# Refining a nanobody against an ABC transporter domain-containing protein

The target is an ABC transporter domain-containing protein: MIQIKNVKKEFIQGQERTEVLRGVELTVEEGEFVAVMGPSGSGKSTLLQLLGGLDLPTDGEILIDGHQLSEMNEKERTIFRRKQIGFVFQNYQLLPTLTVEENVAFPLHADGRLTKENQQTVVELLEAVGLNGLGRKRASLLSGGQQQRVAIARALVNQPSVLLADEPTGNLDRHRAEDILALMCKFNRESKQTIIMVTHDIFAAGFADRIILFKDGVIDQVISRKDDDYAQYVANFMA

The starting nanobody, numbered sequentially along its chain: DVQLVESGGGLVQPGGSLRLSCAASESIAGIKVLAWYRQGPGEQRELVAVIRDDGRAKYADSVKGRFTISRDNAKNMVYLLMSNLRPEDTAVYYCNRLYGGPWGQGTQVTVSS

Here is the predicted structure of the unmutated complex.
């Protein structure tokens, strides 16, 4: 369970103060797939960075599976990120000189947990993301869709509490985007993986259980995937 | 290397109960998520239940309310209590880490129709 309790974030440069999050209140249940949408500058990416332990809120609290992120020092957040957070980025952020399997195993190596058992987990994840037989190929030789599949496997290998995806299909055409979103949904449904995805794409948001509409640093609306007119609501909101 | 060995399978009538056991060769306290999987005849292996190191459990929709996963870190055991068994629960059941690892031989559960 992820609890965001009256979270505020501001950035101060000299005497200039920019308030990016103005009191965010949200609960994400275990095994839920949530999309966060909003106009450019609404605070979506800032919220994702706070949830990922990459920065601290100015005020309020963030709890992930009972771990109080807002009270952690930098060392504690680094350990928490390694163990509990899986990241998927728009630009993949793979190590281009490493092979597919080396990229996927990298979080295990960094955590000092690379074992024969965990190496087999890497193989199983590569099969699950549709990259069977490509483990020894250099990551730089893959298509964008294949690179994102590697990134998803890497994000899951450490069995995270939450997968945080930042525009995971933003660099993909519609067919490849649909395949990646279906893959994320498969892990959410079949393995009960909690997912929070930031996107500006209405099509991508349609794969989530709930759509959280962000405006001016707060949640404006929460829409269920099952609402008959959700696509129209989201289109009007994004306009 | 932690070896996981399944046992407790058998033949059971519809509506019956069975308790599967998974014995680990070493401590499971450091394994974040343990799982039961099953594979029916001609089917792909599917997740049945998971249990985290803090005791939180999740279940496949097909077994929710009928199956209970538990772990005993002191005894290095994972259990699957199955109740109200149906013919469609017939499968080889496997214990492993979430997302897989080395697979054991599993334990056969057969529910007569």
């Amino acid at each position: 369970m992820i609890q965001i309790k009256n979270v505020k974030k501001e950035f101060i440069q000299g005497q200039e103060r920019t308030e990016v999050l103005r009191g965010v209140e949200l609960t994400v249940e275990e095994g839920e797939f949530v999309a966060v949408m909003g106009p450019s500058g609404s605070g979506k990416s800032t919220l994702l960075q706070l949830l990922g332990g990459l920065d601290l809120p100015t005020d309020g609290e963030i709890l992930i599976d009972g771990h109080q992120l807002s009270e952690m020092n930098e060392k504690e957040r680094t350990i928490f990120r390694r163990k509990q957070i899986g990241f998927v980025f728009q630009n993949y952020q793979l190590l281009p000189t490493l092979t597919v399997e080396e990229n996927v195993a990298f979080p295990l190596h960094a955590d000092g947990r690379l074992t024969k058992e965990n190496q087999q987990t890497v193989v199983e994840l590569l099969e699950a993301v549709g990259l069977n037989g490509l483990g020894r190929k250099r990551a730089s030789l893959l298509s964008g869709g294949q690179q994102q599949r590697v990134a998803i496997a890497r994000a899951l290998v450490n069995q995270p509490s939450v997968l945080l995806a930042d525009e995971p299909t933003g660099n993909l055409d519609r067919h490849r985007a649909e395949d990646i979103l279906a893959l994320m949904c498969k892990f959410n449904r079949e393995s009960k993986q909690t997912i929070i995805m930031v996107t500006h794409d209405i099509f991508a948001a349609g794969f989530a259980d709930r759509i959280i509409l962000f405006k001016d640093g707060v949640i404006d609306q929460v829409i269920s995937r099952k609402d008959d007119d959700y696509a129209q609501y989201v289109a009007n909101f994004m306009a | 290397d932690v070896q996981l060995v399944e046992s407790g399978g058998g033949l059971v009538q519809p509506g019956g109960s069975l308790r599967l056991s998974c014995a680990a060769s070493e401590s499971i306290a450091g394994i974040k998520v343990l799982a039961w999987y099953r594979q029916g005849p001609g089917e792909q292996r599917e997740l049945v239940a998971v249990i985290r190191d803090d005791g939180r459990a999740k279940y496949a929709d097909s077994v929710k309310g009928r199956f209970t996963i538990s772990r005993d870190n002191a005894k290095n055991m994972v259990y699957l209590l199955m109740s109200n068994l149906r013919p469609e629960d017939t499968a080889v059941y496997y214990c492993n880490r979430l997302y897989g690892g080395p697979w054991g031989q599993g334990t056969q559960v057969t529910v007569s129709s």

All structures and binding effects here are computed, not measured.

## 1. R56K and P102R

Predicted binding for the R56K/P102R variant seems weaker than for its parent, the starting design. The binder's Arg56, in CDR2, forms salt bridges with the target's Glu30 and Asp65, while Pro102 in CDR3 only grazes the target's Gln120. Lysine keeps the charge but lacks arginine's broad guanidinium group, which may matter for spanning these acids. The variant cannot be placed reliably, however, and either substitution could be responsible. Neither is kept.

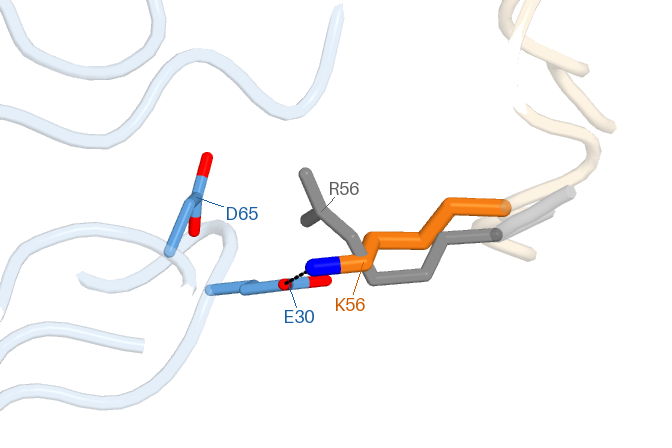
R56K near the target's Glu30 and Asp65, with the old side chain in gray, the new one in orange and target residues in blue. Dashes in these pictures mark polar contacts in a single prediction; a bond that most other predictions lack is treated as absent in the text.

## 2. L98I

The L98I variant is predicted to gain a great deal of affinity. In the parent, CDR3's Leu98 lies against the target's Gln159 and hydrogen-bonds to it through the backbone. Ile98 makes the same kinds of contact with the target's Ser191 instead.

Elsewhere, the binder's Glu26 gains a salt bridge to Lys116, Tyr37 bonds to the backbone of Glu190, and the backbone of Tyr59 bonds to Lys192. Its Arg97 and Tyr99 stop packing against Glu117 and Ser191, respectively. Isoleucine branches closer to the backbone than leucine, which may seat the loop differently and let the wider interface settle. This variant becomes the parent.

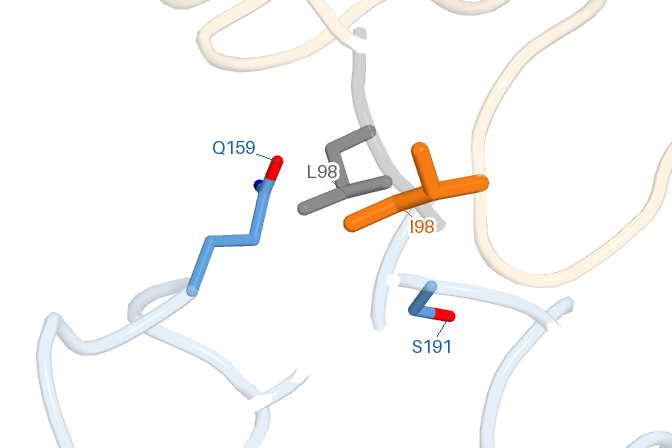
L98I beside the target's Gln159 and Ser191.

## 3. Y99W

The Y99W variant should, by prediction, bind far less tightly than the parent. CDR3's Tyr99 nestles among the target's Thr121, Glu124, Leu125, Leu156, Gln159 and Phe187, and hydrogen-bonds to the backbone of Leu156. That partly hydrophobic pocket suits a ring with a polar tip. Tryptophan is bulkier and has no hydroxyl, so it probably fits poorly, though no dependable structure confirms this. Tyr99 stays.

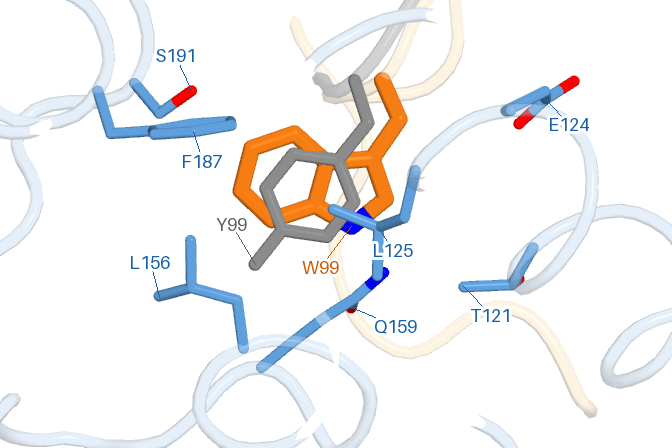
Y99W among the target's Thr121, Leu125, Leu156, Gln159 and Phe187.

## 4. K32Y and I98F

With K32Y and I98F engineered in, the binder is expected to be a much looser partner. CDR1's Lys32 rests on the target's Gln159 and hydrogen-bonds to the backbones of Lys83 and Asn158, a job well suited to a flexible chain ending in an amine. Ile98 sits against the target's Ser191. Aromatic rings could disturb either site, but the variant's placement is uncertain and the effects cannot be separated. Both are dropped.

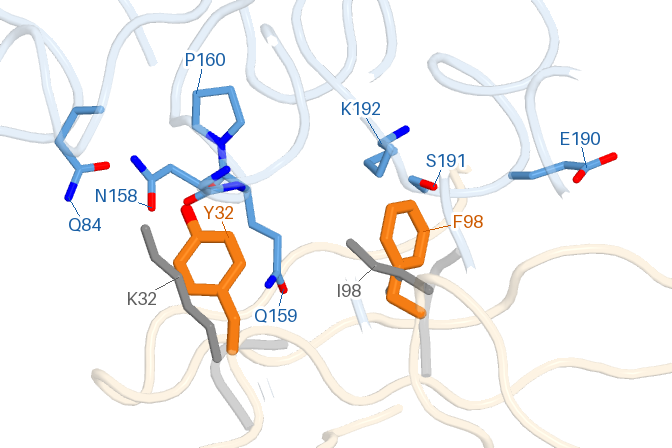
K32Y and I98F, overlaid on the parent's pose, near the target's Asn158, Gln159 and Ser191.

## 5. R97K and G100Y

For R97K with G100Y, modelled binding deteriorates sharply. CDR3's Arg97 works along a target helix, bonding to the backbone of Glu117 and to Thr121, leaning on Gln120 and forming a salt bridge with Glu124. Nearby Gly100 just brushes Glu124. Lysine may be unable to reproduce that network, or tyrosine may crowd the helix; with no trustworthy pose, both remain possible. The parent is unchanged.

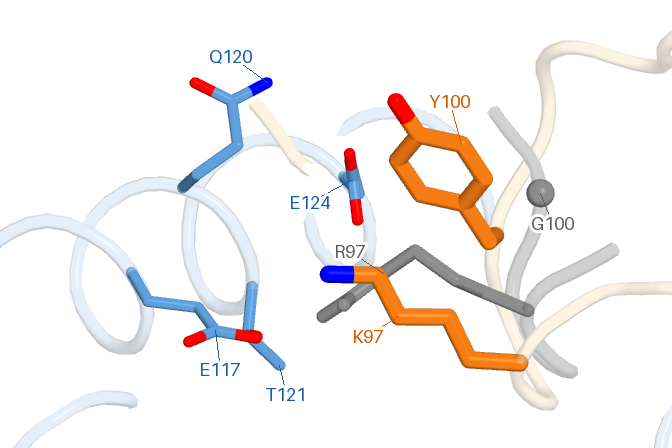
R97K and G100Y beside the target's Glu117, Gln120, Thr121 and Glu124.

## 6. R56N

The computed interaction of the R56N variant loses strength against the parent. Arg56 packs against the target's Asp65 and pairs with its charge, whereas the shorter, neutral Asn56 hardly reaches it. The binder's Lys58 also loses its bond to the backbone of Lys192, and Arg97 its packing on Glu124. This single substitution suggests that reach and positive charge are useful opposite Asp65. Arg56 is retained.

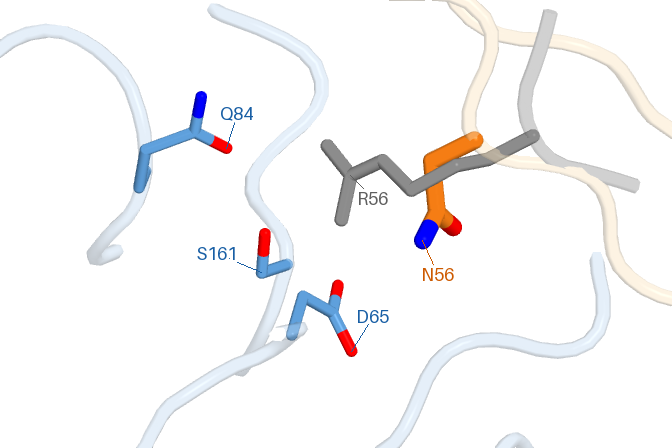
R56N with the target's Asp65, Gln84 and Ser161.

## 7. G30F and Y99A

Predicted binding for the G30F/Y99A variant appears far weaker than for the parent. The binder's Gly30, in CDR1, makes only glancing contact with the target's Glu117, while Tyr99 fills the pocket around Leu125, Leu156 and Phe187. Alanine would leave that pocket largely empty, a plausible cause, but the added phenylalanine could contribute too. No convincing complex emerges, and neither substitution is kept.

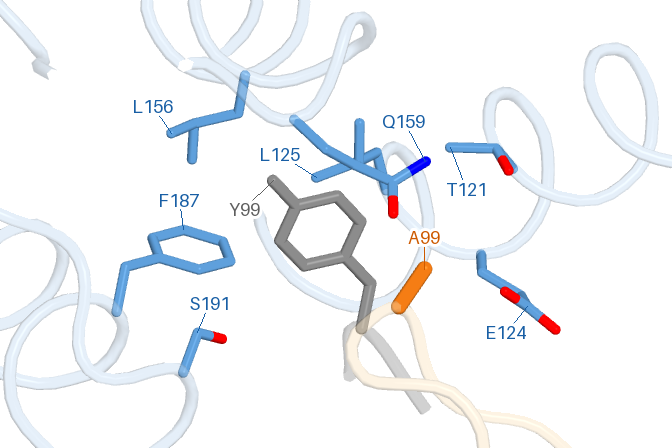
Y99A, overlaid on the parent's pose, with the target's Leu125, Leu156, Gln159 and Phe187.

## 8. V33T

The V33T variant is expected to gain affinity. CDR1's Val33 packs against the target's Gln159 and bonds to it through the backbone. Threonine, similar in shape but polar, also hydrogen-bonds to Gln159, without that packing. The binder's Ile98 now touches Gln159, while Lys32 and Arg97 lose their bonds to the backbones of Lys83 and Glu117, respectively.

Perhaps less hydrophobic bulk suits this spot beside a glutamine, though such a mixed exchange of contacts does not fully explain the gain. V33T joins L98I in the parent.

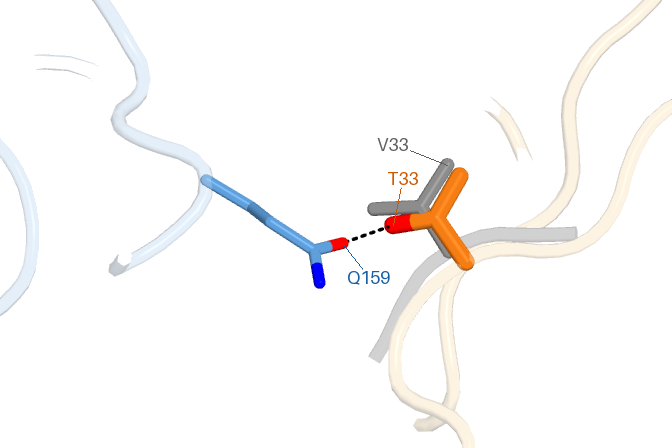
V33T next to the target's Gln159.

## 9. Y99W

On the new parent, Y99W should again give much weaker predicted binding. Tyr99 still lies among the target's Thr121, Leu125, Leu156, Gln159 and Phe187, bonded to the backbone of Leu156, and the tryptophan variant again has no reliable placement. The repeat suggests that a larger ring is no substitute for tyrosine's shape and hydroxyl. The parent stands.

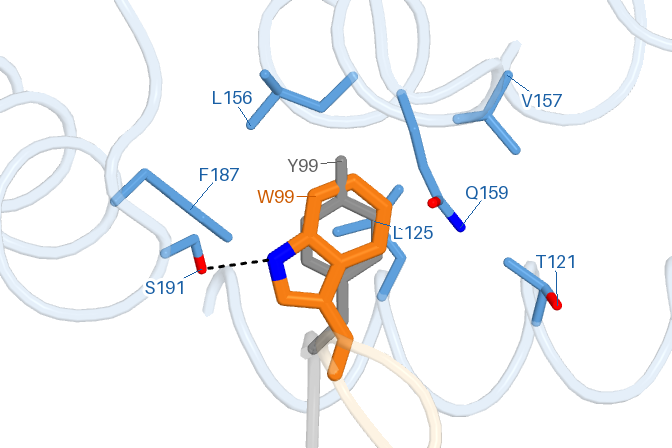
Y99W amid the target's Thr121, Leu125, Leu156, Gln159 and Phe187.

## 10. R97Q and Y99D

If R97Q and Y99D are introduced, the target is predicted to find the binder a far looser partner. Arg97 now forms salt bridges with both Glu117 and Glu124 of the target, which neutral glutamine cannot do. Aspartate replaces Tyr99's ring with a negative charge, facing hydrophobic residues and close to an acidic helix. Either could be costly, and the variant's binding mode is unresolved. Both are discarded.

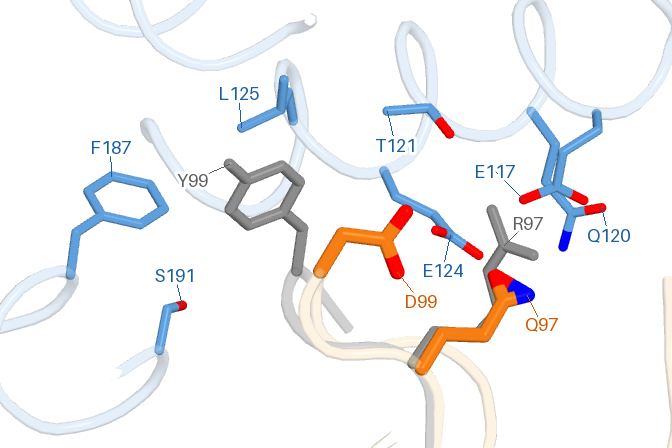
Y99D and R97Q, overlaid on the parent's pose, near the target's Glu117, Glu124, Leu125 and Phe187.

## 11. I31L

With I31L, computed binding falls below the parent's. Both side chains at this CDR1 position pack against the target's Glu117, so the direct contact explains little. The binder's Lys32 regains its bond to the backbone of Lys83, but Arg97 loses its salt bridge with Glu117. Isoleucine's shape may help keep that pair aligned. Ile31 stays.

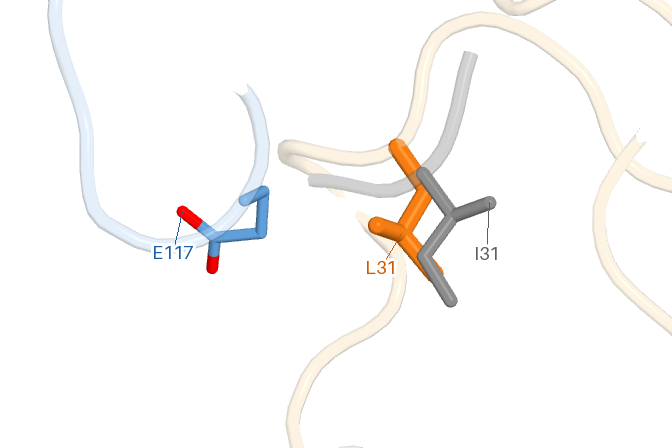
I31L against the target's Glu117.

## 12. T33A and K58A

The modelled interaction of the T33A/K58A variant gains strength over the parent. Ala33 still hydrogen-bonds to the target's Gln159, using its backbone, so threonine's hydroxyl appears dispensable. In CDR2, Ala58 keeps Lys58's packing against the target's Glu30 and Lys192 but gives up the bond to Lys192's backbone. Meanwhile the binder's Lys32 recovers its bond to the backbone of Lys83, and Arg56 gains a salt bridge with Glu30.

Removing Lys58 may ease repulsion from Lys192 and free Glu30 for Arg56, although neither substitution can be credited alone. Both are carried forward.

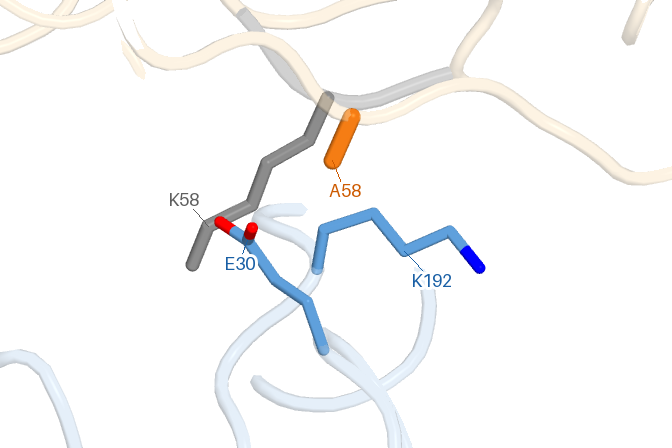
K58A with the target's Glu30 and Lys192.

## 13. K32L

Predicted binding for the K32L variant seems much weaker than for the parent. Lys32 hydrogen-bonds to the target's backbone at Lys83, Asn158 and Gln159. Leucine has no side-chain donor and simply rests against Asn118 and Gln159.

The interface shifts as well. The binder's Ile31 leaves Glu117, Tyr37 loses its bond to Glu190, and Ala33 trades its bond to Gln159 for packing. New links from the binder's Asp53 to Arg113 and from Arg56 to the backbone of Gln159 do not appear to compensate. The lysine's amine probably holds the binder in register, and it is retained.

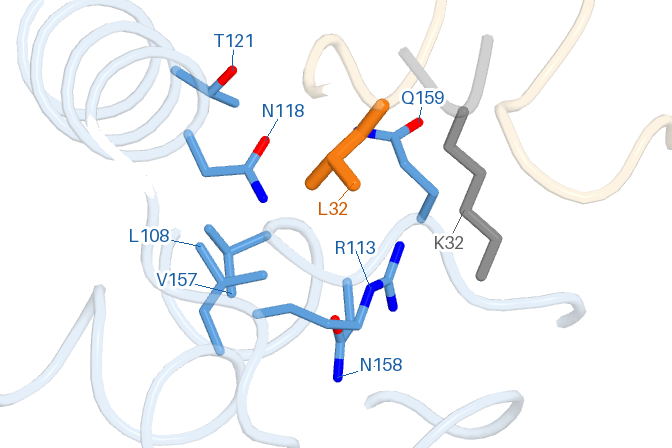
K32L near the target's Asn118, Asn158 and Gln159.

## 14. R97Y

The R97Y variant is predicted to lose much of the parent's affinity. Arg97 pairs with the target's Glu117 and Glu124, bonds to Thr121 and lies along Gln120. Tyrosine offers a hydroxyl but neither the charge nor the flexibility, and the variant cannot be positioned with confidence. Changed alone, Arg97 looks central to recognizing this acidic helix, so it stays.

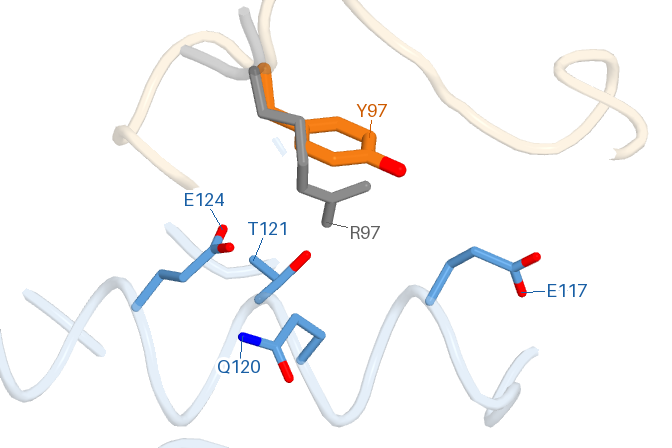
R97Y facing the target's Glu117, Gln120, Thr121 and Glu124.

## 15. I98S

The I98S variant should bind far less tightly, according to the prediction. Ile98 packs against the target's Gln159 and Ser191 and bonds to Ser191 through its backbone. Serine could in principle keep that bond, so the loss more likely reflects missing bulk or a floppier loop. No reliable pose is available to check this, and Ile98 is kept.

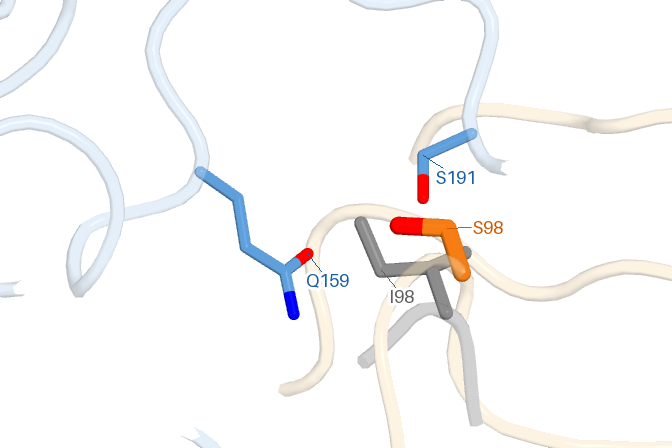
I98S with the target's Gln159 and Ser191.

## What this target wants from a binder

The best design is variant 12, which carries V33A, K58A and L98I relative to the start. It has a confidently modelled interface and is predicted to bind far better than the starting nanobody.

Its sequence: DVQLVESGGGLVQPGGSLRLSCAASESIAGIKALAWYRQGPGEQRELVAVIRDDGRAAYADSVKGRFTISRDNAKNMVYLLMSNLRPEDTAVYYCNRIYGGPWGQGTQVTVSS

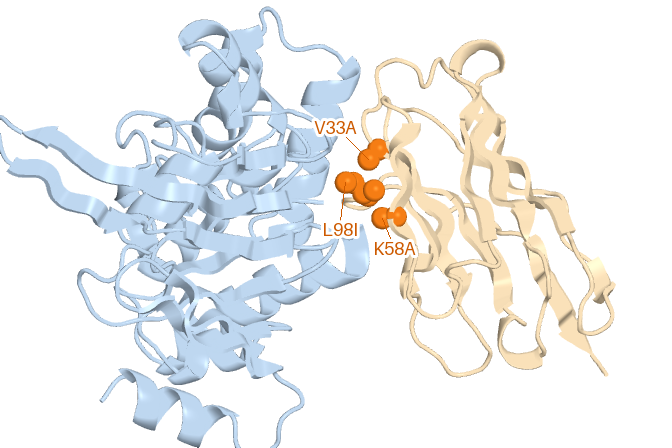
The final complex, with the target in pale blue, the binder in pale orange and side chains that differ from the start as orange spheres.

The predictions favor a CDR3 built around Arg97, Ile98 and Tyr99. Arginine supplies charge and hydrogen bonds to the target's Glu117, Thr121 and Glu124. Isoleucine gives branched bulk against Gln159 and Ser191. Tyrosine fits the pocket lined by Leu125, Leu156 and Phe187 while bonding to its backbone.

In CDR1, they favor Ile31 against the target's Glu117, Lys32 donating hydrogen bonds to its backbone, and a small residue at 33 beside Gln159. In CDR2, they favor Arg56 opposite the target's Glu30 and Asp65. Alanine suffices at 58, though it is only tested alongside Ala33. The binder's Tyr37, Leu47 and Tyr59 add contacts along the target's Glu190 to Lys192, and Arg52 pairs with Glu30, but none of these is varied.

The same predictions argue against removing the positive charge at binder positions 32, 56 or 97, enlarging Tyr99 or shrinking Ile98. Even an isomer deserves care: isoleucine is favored over leucine at both 31 and 98.